How can a small protein hold on to a surface that changes character halfway across? The target is dynein light chain roadblock-type 2-like isoform X1 from the scorpion Centruroides, and the sequence shown may be one domain of it. One part of the site is a strand, whose backbone can pair with a strand of the binder. Beside it lie helices that offer greasy side chains mixed with polar and charged ones. A binder must satisfy backbone hydrogen bonds on one side and match a patchy, partly oily surface on the other.

Target sequence: MAHNKIEEALRRIQSQKGGVGLIVTNSDGVTIKTNMDNETAIRYAGLTTQMIEKSRNAIRQIDISNDLTFIRIHSKRDEIMIASDKNYVITAIQKVDA

Starting binder, a 78-residue minibinder: SALLEVAAFPKKKGPKKRRYELIEEDDNILAAELYTKNGEVLDALVEIEEDDDDDDTLIIIVRVFDKDGNLILVVTEN

Predicted starting complex, target first:
Amino acid sequence: MAHNKIEEALRRIQSQKGGVGLIVTNSDGVTIKTNMDNETAIRYAGLTTQMIEKSRNAIRQIDISNDLTFIRIHSKRDEIMIASDKNYVITAIQKVDA
Amino acid sequence: SALLEVAAFPKKKGPKKRRYELIEEDDNILAAELYTKNGEVLDALVEIEEDDDDDDTLIIIVRVFDKDGNLILVVTEN
């Protein structure tokens, strides 16, 4: 695990005002690291893993040479960003009013 | 990398006009933008439903739209 790069990026994100929720999961959707309570992190991790995989499938069905890098999702109170590397799915959740 | 994209999230607060302003009234249908490796941004709707036969199983439906707002793909399986 490239722990220095991951920890540094998480620290930068966590220093943002408004309190950014962070969830890092492996490719199977298992939560590796989070700054949220465990129940919430587990609920988000399952959803975000499925969302990114289905969205990647959609992009590849449109153009198999393409790939999905990143999703931004808008809800009433939150903006949710989901991205993946080879081994990890990273989810950031920020309140909209912030 | 994906980690760098997430770290830049607060800075990417673009004032983009969303294509579908009536996209979300419920917690189970969410407006989304899909960012691709080729640099494209596609509008999408992400729908979350519970399986009628199994309350522990979620069904994720992704609907992707082109630049003109036409539905071009629906992914429902897996």
């Amino acid at each position: 695990m490239a722990h220095n790069k991951i920890e540094e990026a998480l620290r930068r994100i966590q220093s943002q005002k408004g309190g950014v929720g962070l969830i890092v999961t492996n490719s199977d959707g298992v939560t590796i690291k989070t700054n949220m309570d465990n129940e919430t992190a587990i609920r988000y991790a399952g959803l975000t893993t499925q969302m990114i995989e289905k969205s990647r499938n959609a992009i590849r069905q449109i153009d198999i040479s393409n790939d999905l890098t990143f999703i931004r999702i808008h809800s009433k109170r939150d903006e949710i960003m989901i991205a993946s590397d080879k081994n990890y799915v990273i989810t950031a959740i920020q309140k909209v009013d912030a | 990398s994906a980690l760098l994209e997430v770290a830049a999230f607060p800075k990417k607060k673009g004032p983009k006009k969303r294509r579908y302003e009536l996209i979300e009234e419920d917690d189970n249908i969410l407006a989304a933008e899909l960012y691709t490796k080729n640099g494209e941004v596609l509008d999408a709707l992400v729908e979350i439903e519970e399986d009628d036969d199994d309350d522990d199983t979620l069904i994720i439906i992704v609907r992707v739209f082109d630049k003109d707002g036409n539905l071009i793909l629906v992914v429902t399986e897996n």

On the target, T69 to H74 form the strand, L47 to I62 supply the helical surface, and D63 to L68 form a loop between them. In the starting model, binder strand 1 (around L30 to T36) pairs with the target strand, while binder strands 2, 3 and 4 lie over the helices. An N-terminal loop of the binder reaches other parts of the target.

Both the structures and the binding outcomes here are computed from models of the two proteins together; nothing has been measured. Whether any of these designs really binds is unknown.

Each design below changes the working design, which is the best so far. Try to guess each outcome before reading on.

## Design 1: D27W and L34V

D27 sits in a binder loop and L34 in strand 1. What happens if D27W swaps a charge for a large aromatic ring while L34V trims a greasy side chain?

Prediction: This design is expected to be a weaker binder, so the starting design remains the working design. L34 touches S55, I59, L68 and I71 of the target; V34 keeps all but S55. D27 makes only a marginal contact with K76, and W27 makes none that lasts. A likely reason is that the shorter valine fills less of the greasy site, though D27W may share the blame.

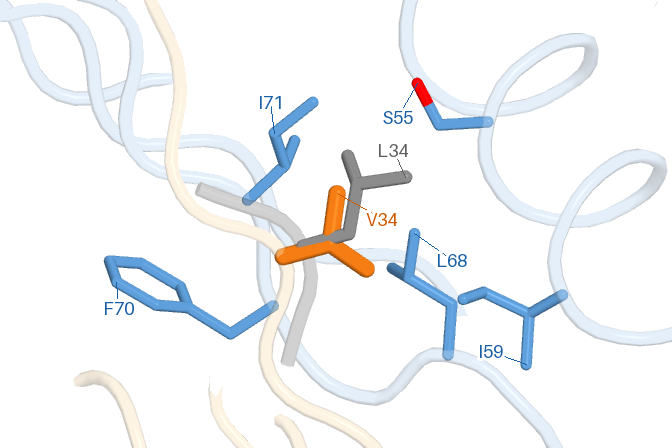
L34V in close-up, with the old side chain gray, the new one orange and target residues S55, I59, L68, F70 and I71 blue. These views use one predicted model apiece and draw its polar contacts as dashes; a bond that most other predictions lack is treated as absent in the text.

## Design 2: A2N and R18N

A2 lies in the N-terminal loop and R18 in helix 1. Does predicted binding change when both become asparagine?

Prediction: Predicted binding is essentially unchanged, and the working design stays as it is. A2 rests against A83, S84 and D85 of the target. N2 instead touches T69, and its side chain hydrogen-bonds to the backbone of S84. Position 18 has no lasting target contact before or after. Perhaps the new polar contact roughly offsets the lost ones.

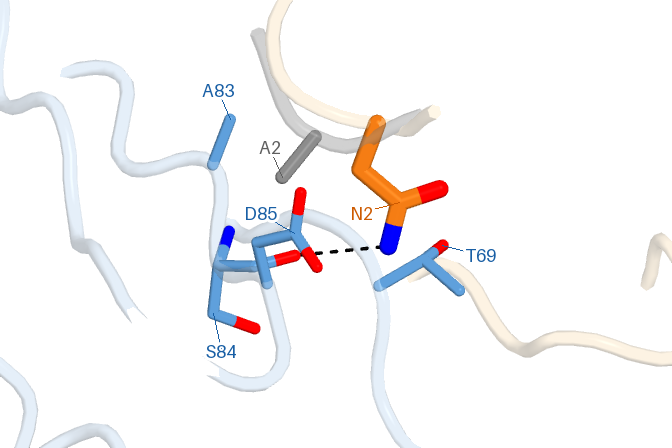
A2N in close-up, with target residues T69, A83, S84 and D85.

## Design 3: L73S and V75S

L73 is in strand 4 and V75 in the loop just after it. What follows when two greasy side chains both become small, polar serines?

Prediction: This design is expected to be a stronger binder, and it becomes the working design. L73 contacts A58, Q61 and I62 on the target helix. S73 keeps A58 and I62, and its side chain gains a hydrogen bond to the backbone of A58. Position 75 trades contact with A58 for contact with K54. Nearby, V62 now reaches S55, and the backbone of V74 hydrogen-bonds to Q61. Serine probably suits this spot by being small and polar, but the two mutations came together and cannot be credited separately.

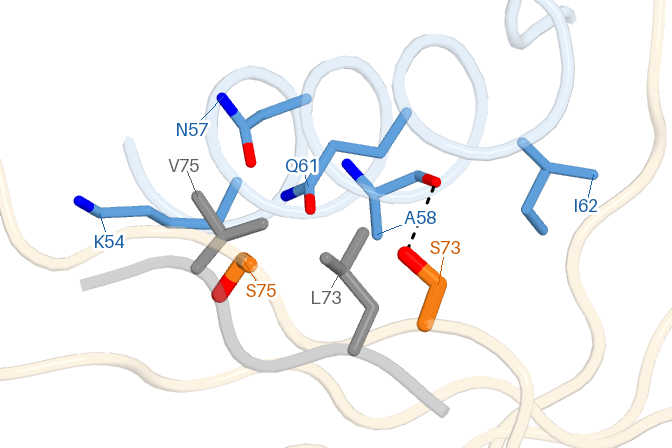
L73S and V75S in close-up, with target residues K54, N57, A58, Q61 and I62.

## Design 4: E5Y and I60Q

E5 is in the N-terminal loop and I60 in strand 3. How does the working design respond to an aromatic ring at 5 and a polar amide at 60?

Prediction: Predicted binding is weaker, so the mutations are not kept. I60 lies against Q50 and K54. Q60 touches Q50 and M51, and its side chain hydrogen-bonds to the backbone of L47 and M51, while Y5 now rests on T69. Elsewhere, E33 loses its packing against H74, E40 its hydrogen bond to N66, and V62 its contact with S55. One plausible reading is that the polar amide pays more to leave water than its new hydrogen bonds return; E5Y could also contribute.

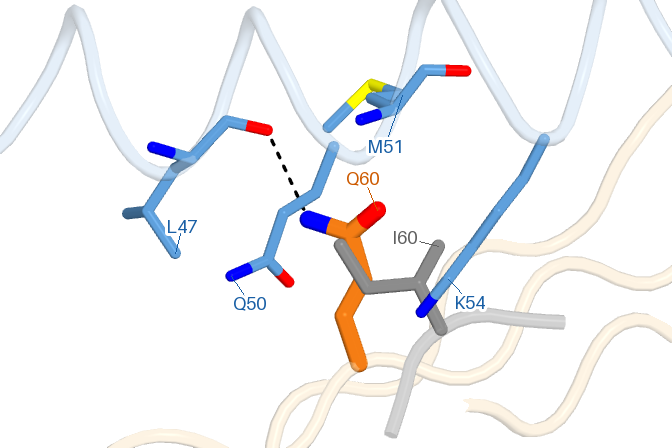
I60Q in close-up, with target residues L47, Q50, M51 and K54.

## Design 5: A31P and V64I

A31 sits in strand 1, beside the target strand, and V64 in strand 3. What do a proline at 31 and a slightly longer greasy side chain at 64 do?

Prediction: A predicted gain, and this becomes the new working design. A31 shares a backbone-to-backbone hydrogen bond with H74; P31 keeps it and also presses against the H74 side chain. V64 only grazes A58 and I62, whereas I64 makes firm contact with A58, I59 and I62. The added nonpolar contact at both positions may explain the gain, but the pair was not tested apart.

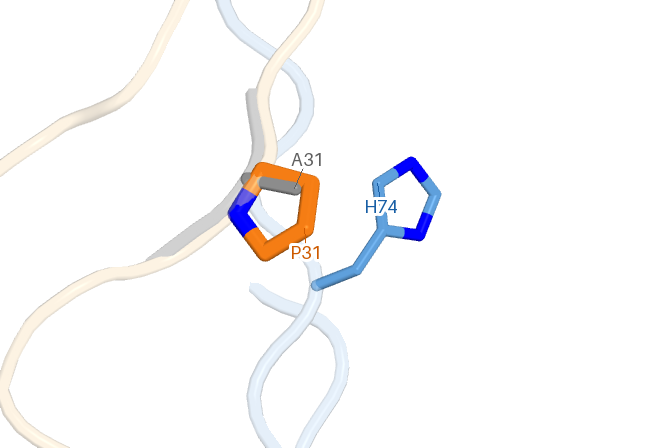
A31P in close-up, with target residue H74.

## Design 6: V6M and E33H

V6 is in the N-terminal loop and E33 in strand 1. What should we expect from a longer, flexible methionine at 6 and a histidine in place of the acid at 33?

Prediction: Predicted binding is about the same, and the working design is retained. V6 has no lasting contact in the working design, while M6 touches I13, F70, M81, A83, I90, T91 and A92. H33 keeps the backbone pairing with R72 and the hydrogen bond to H74, but no longer rests against H74. The contacts do not explain why so much new surface at position 6 brings no predicted gain.

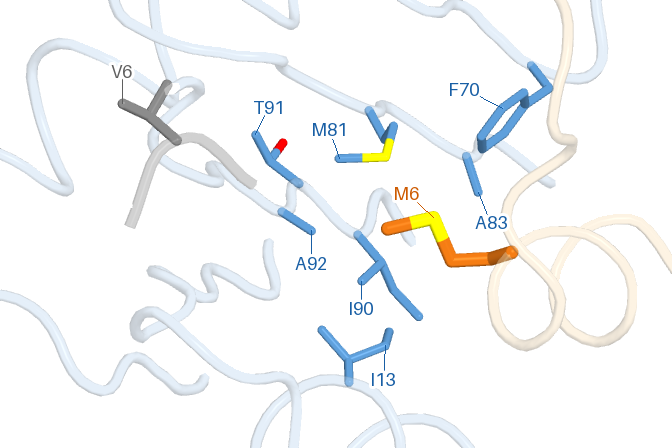
V6M in close-up, the old binder laid onto the new pose, with target residues I13, F70, M81, A83, I90, T91 and A92.

## Design 7: V6M and A7E

Both positions belong to the N-terminal loop. Does methionine at 6 act differently with a glutamate beside it?

Prediction: Predicted binding is unchanged, and so is the working design. Neither residue holds a lasting target contact before or after, so M6 does not repeat the wide contact seen in the previous design. This loop seems to contribute little here, which would fit the flat result.

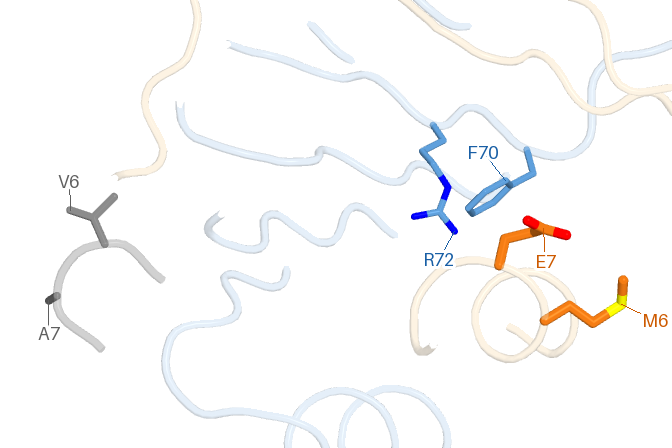
V6M and A7E in close-up, the old binder laid onto the new pose, with target residues F70 and R72.

## Design 8: N38K and I60V

N38 is in the loop after strand 1, and I60 is in strand 3. What if position 38 gains a positive charge while 60 loses a little greasy bulk?

Prediction: The two mutations leave predicted binding much as it was, and the working design stands. N38 hydrogen-bonds to N66 and rests on it. K38 keeps its backbone hydrogen bond to N66, and its side chain adds a salt bridge with D63 and a hydrogen bond to S65. V60 retains the contacts of I60 with Q50, M51 and K54. The salt bridge may be worth little because both charges must give up water.

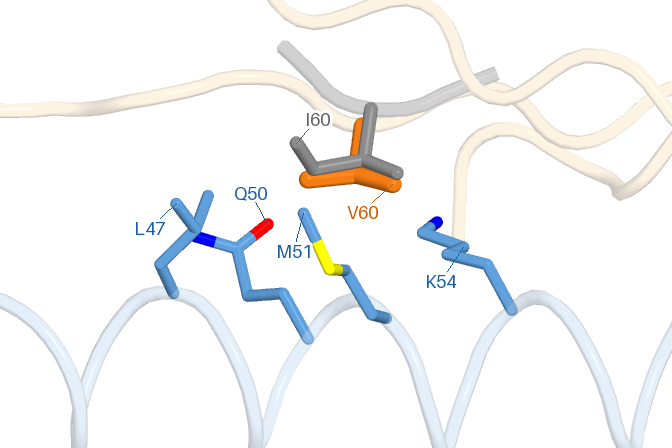
I60V in close-up, with target residues L47, Q50, M51 and K54.

## Design 9: N38K and T76S

N38K returns, now with T76S in the loop near the C-terminus. Does the new partner alter the picture?

Prediction: Again, predicted binding is about the same and the working design does not change. K38 makes the same salt bridge with D63 and hydrogen bond to S65. S76 keeps every hydrogen bond of T76, to K54 and N57, as expected since both side chains carry a hydroxyl. The only loss is V62's contact with A58.

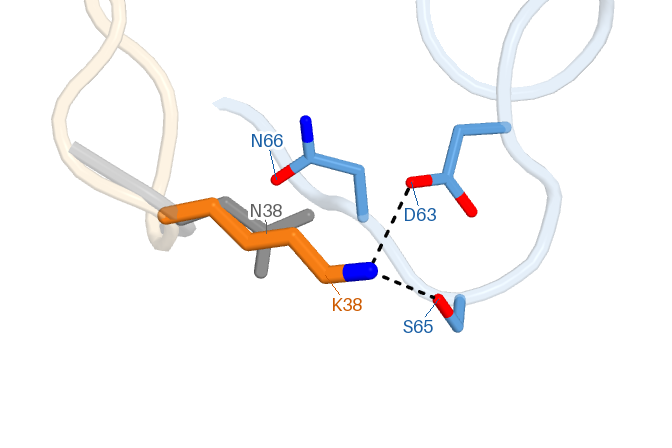
N38K in close-up, with target residues D63, S65 and N66.

## Design 10: Y35L and S73R

Y35 is in strand 1 and S73 in strand 4. What happens when an aromatic ring becomes a plain greasy chain and a small serine becomes a long, charged arginine?

Prediction: Predicted binding is far weaker, and the working design is kept. L35 preserves the listed contacts of Y35: backbone pairing with T69 and F70, and packing against F70. R73 gains a hydrogen bond to Q61 but loses the side-chain bond to the backbone of A58. Nearby, V62 loses A58, I64 loses I59, and E40 loses N66. Arginine's bulk and charge may disturb the neighboring strands, but the loss of the tyrosine ring cannot be ruled out as a cause.

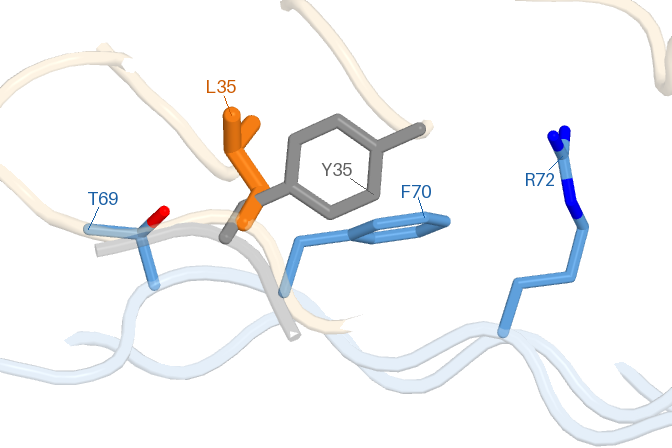
Y35L in close-up, with target residues T69, F70 and R72.

## Design 11: S73M and V74Y

Both residues are in strand 4. How does the site take a long greasy side chain at 73 beside a large aromatic one at 74?

Prediction: This design is expected to be a weaker binder, and the working design holds its place. M73 touches A58, Q61 and I62 but lacks serine's hydrogen bond to the backbone of A58. Y74 loses the backbone hydrogen bond to Q61, T76 loses its bonds to N57, and the binder settles in a somewhat different position. Excess bulk is a reasonable suspect, with the blame unassigned between the two.

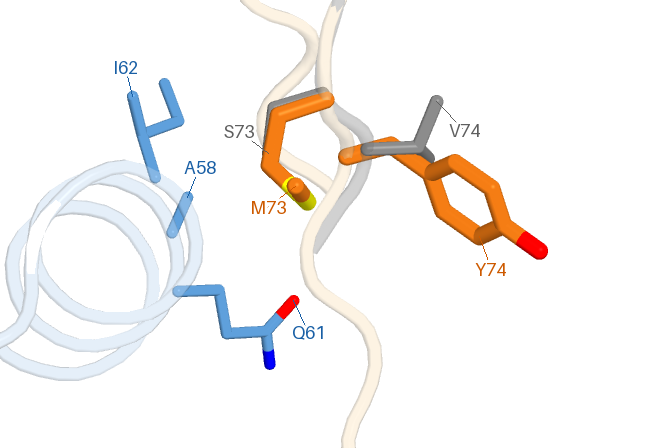
S73M and V74Y in close-up, with target residues A58, Q61 and I62.

## Design 12: L34Y and E77Q

L34 is the strand 1 residue tested earlier as valine; E77 is near the C-terminus. What does a larger, aromatic side chain do at 34 while 77 gives up its charge?

Prediction: A predicted loss, so the working design stays. Y34 keeps all four contacts of L34, with S55, I59, L68 and I71, and adds a hydrogen bond to S55. Yet I48 lets go of M51, and V62 loses both S55 and A58. Position 77 only brushes K54 in either form. The bulkier ring may push neighboring strands off the helix, though E77Q is not excluded.

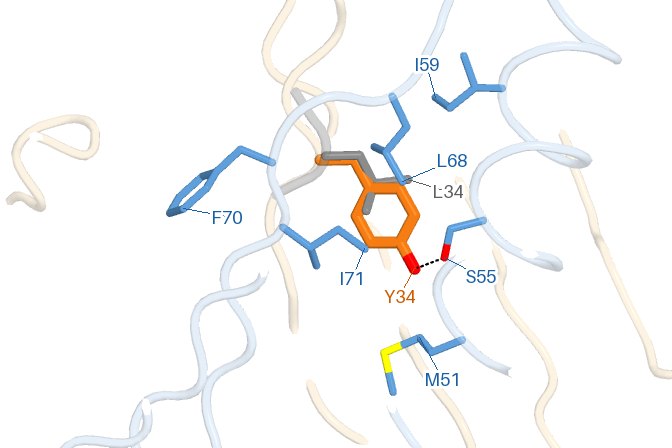
L34Y in close-up, with target residues M51, S55, I59, L68, F70 and I71.

## Design 13: D26W and V62D

D26 is in a loop and V62 in strand 3. What if the loop loses a charge and the strand gains one?

Prediction: Predicted binding is much weaker, and neither mutation is adopted. V62 touches K54, S55 and A58; D62 keeps none of these. The binder shifts on the target, I60 loses K54, and I64 loses A58 and I59. A new salt bridge between E33 and R72 does not make up for this. A charged side chain probably fits poorly where a greasy one had been in contact. W26, like D26, has no lasting target contact.

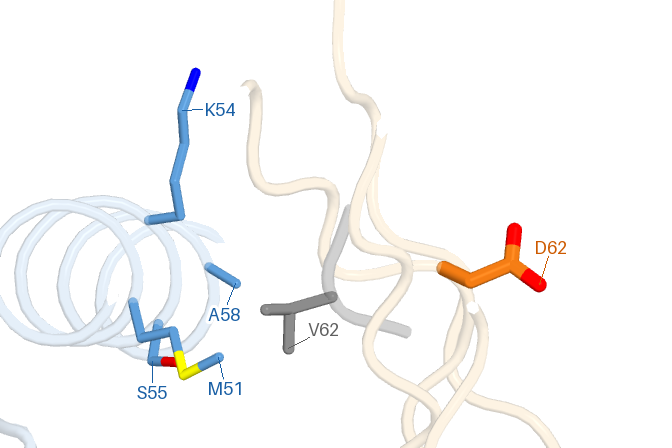
V62D in close-up, with target residues M51, K54, S55 and A58.

## Design 14: K12E and L34W

K12 is in a loop, where K12E reverses the charge, and L34W puts the largest natural side chain in strand 1. What is the combined effect?

Prediction: Predicted binding is greatly reduced, leaving the working design in place. W34 contacts M51, S55, L68 and I71 and hydrogen-bonds to S55, but loses I59. The whole binder moves, and both I48 and I60 lose M51. E12 gains a backbone hydrogen bond to R72. Tryptophan may simply be too big here, with some uncertainty left by K12E.

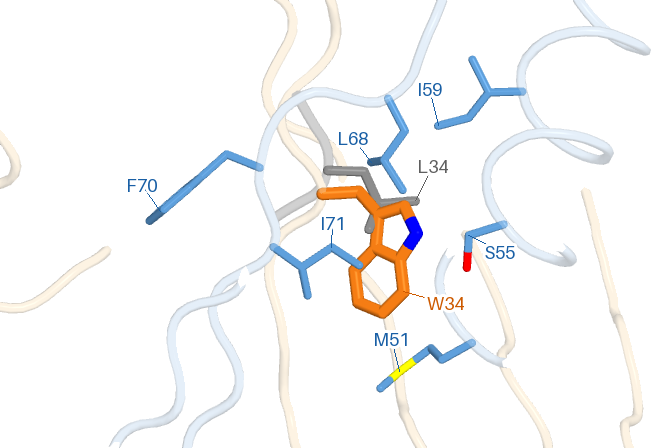
L34W in close-up, with target residues M51, S55, I59, L68, F70 and I71.

## Design 15: P31L and S75I

P31 is in strand 1 and S75 in the loop after strand 4. How does the working design fare when both take on flexible or branched greasy side chains?

Prediction: This design is expected to be a far weaker binder, so P31 and S75 remain. L31 keeps the backbone pairing with H74 but loses P31's contact with its side chain. I75 touches A58 as well as K54, and E77 gains a salt bridge with K54. Even so, the binder shifts, and T36 and E40 lose N66 while I48 loses M51. The added greasy bulk at 75 may be unwelcome, but P31L is an equally open explanation.

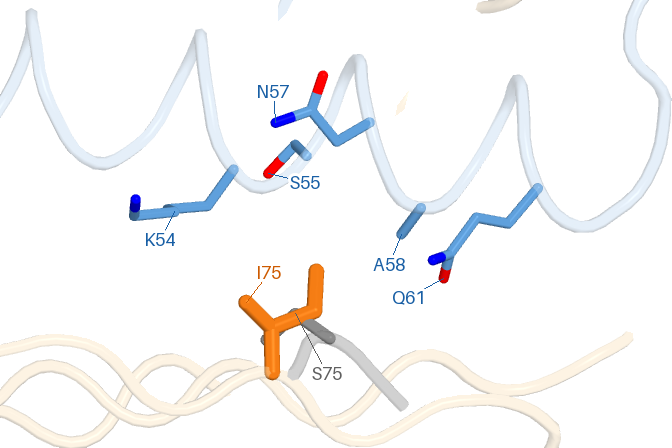
S75I in close-up, with target residues K54, S55, N57, A58 and Q61.

## Design 16: L22F and L30M

L22 is in helix 1 and L30 at the start of strand 1. Do these exchanges of one greasy side chain for another matter?

Prediction: Predicted binding is unchanged, as is the working design. L30 rests against I73 and S75, and M30 keeps both while adding H74. Residue 22 has no lasting target contact in either form. Similar size and greasiness at 30 probably account for the small effect.

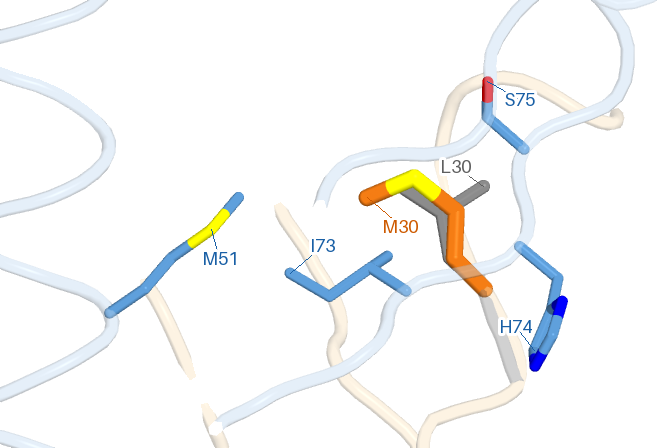
L30M in close-up, with target residues M51, I73, H74 and S75.

## Design 17: D26E and L42F

D26 is in a loop and L42 in strand 2. What comes of lengthening an acid and adding an aromatic ring?

Prediction: No real change in predicted binding, and the working design is kept. L42 only skims I59, while F42 makes contact with I62. T36 gains a hydrogen bond to N66 as E40 loses its own, and V62 loses A58. These small exchanges may cancel out. Residue 26 stays clear of the target.

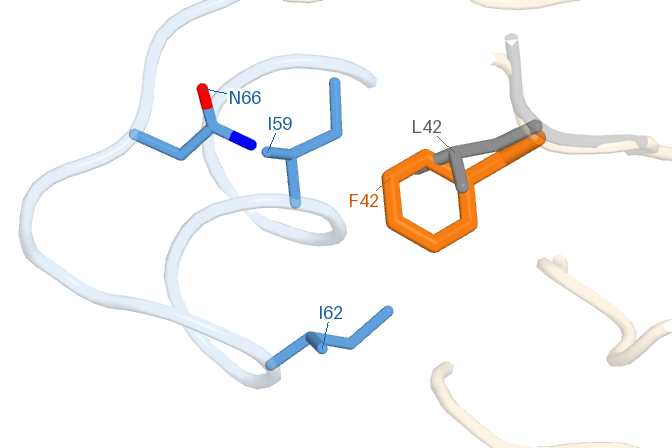
L42F in close-up, with target residues I59, I62 and N66.

## The best design

The overall best is the design carrying L73S, V75S, A31P and V64I. It is predicted to bind far more strongly than the starting design.

Best binder sequence: SALLEVAAFPKKKGPKKRRYELIEEDDNILPAELYTKNGEVLDALVEIEEDDDDDDTLIIIVRIFDKDGNLISVSTEN

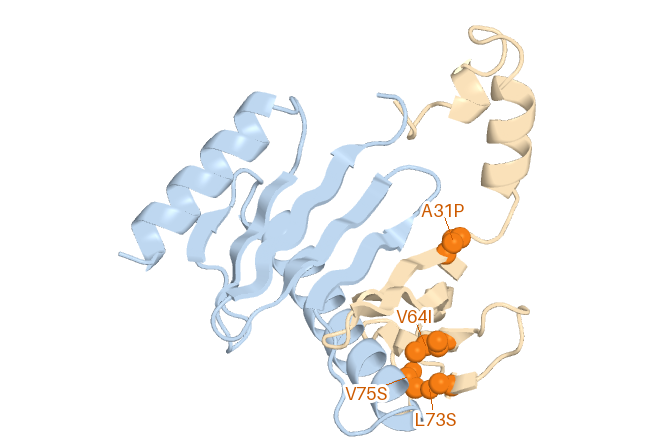
The whole final complex, with the target pale blue, the binder pale orange and the side chains that differ from the start shown as orange spheres.

## What this target wants from a binder

The predictions favor a binder whose strand 1 pairs with the target strand from T69 to H74, while strands 2, 3 and 4 cover the helices with side chains of fitting size.

In strand 1, position 34 favors leucine. Valine, tyrosine and tryptophan all accompany predicted losses, even where a hydrogen bond to S55 appears, though each arrived with another mutation. Proline at 31 is favored for its contact with H74, with similar doubt about its share. Y35 is best kept, although its replacement was tested only alongside S73R. Position 30 tolerates leucine or methionine.

Over the helices, positions 60, 62 and 64 favor greasy side chains. Isoleucine and valine do equally well at 60, while the designs with glutamine there or aspartate at 62 are weaker. At 73 and 75, small polar serine is favored near A58 and K54. Leucine, arginine and methionine at 73, and valine and isoleucine at 75, all belong to designs predicted to bind less well than their serine counterparts.

Position 38 accepts asparagine or lysine, so an extra salt bridge with D63 earns no predicted gain. The N-terminal loop also offers little: the changes at 2, 6 and 7 leave predicted binding flat.

What to avoid, then, is a charge in the greasy contacts, bulk where a small side chain fits, and the assumption that more contacts mean stronger binding. Several designs gain a hydrogen bond or a salt bridge and are still predicted to be weaker, often as neighboring strands lose their hold on the helices.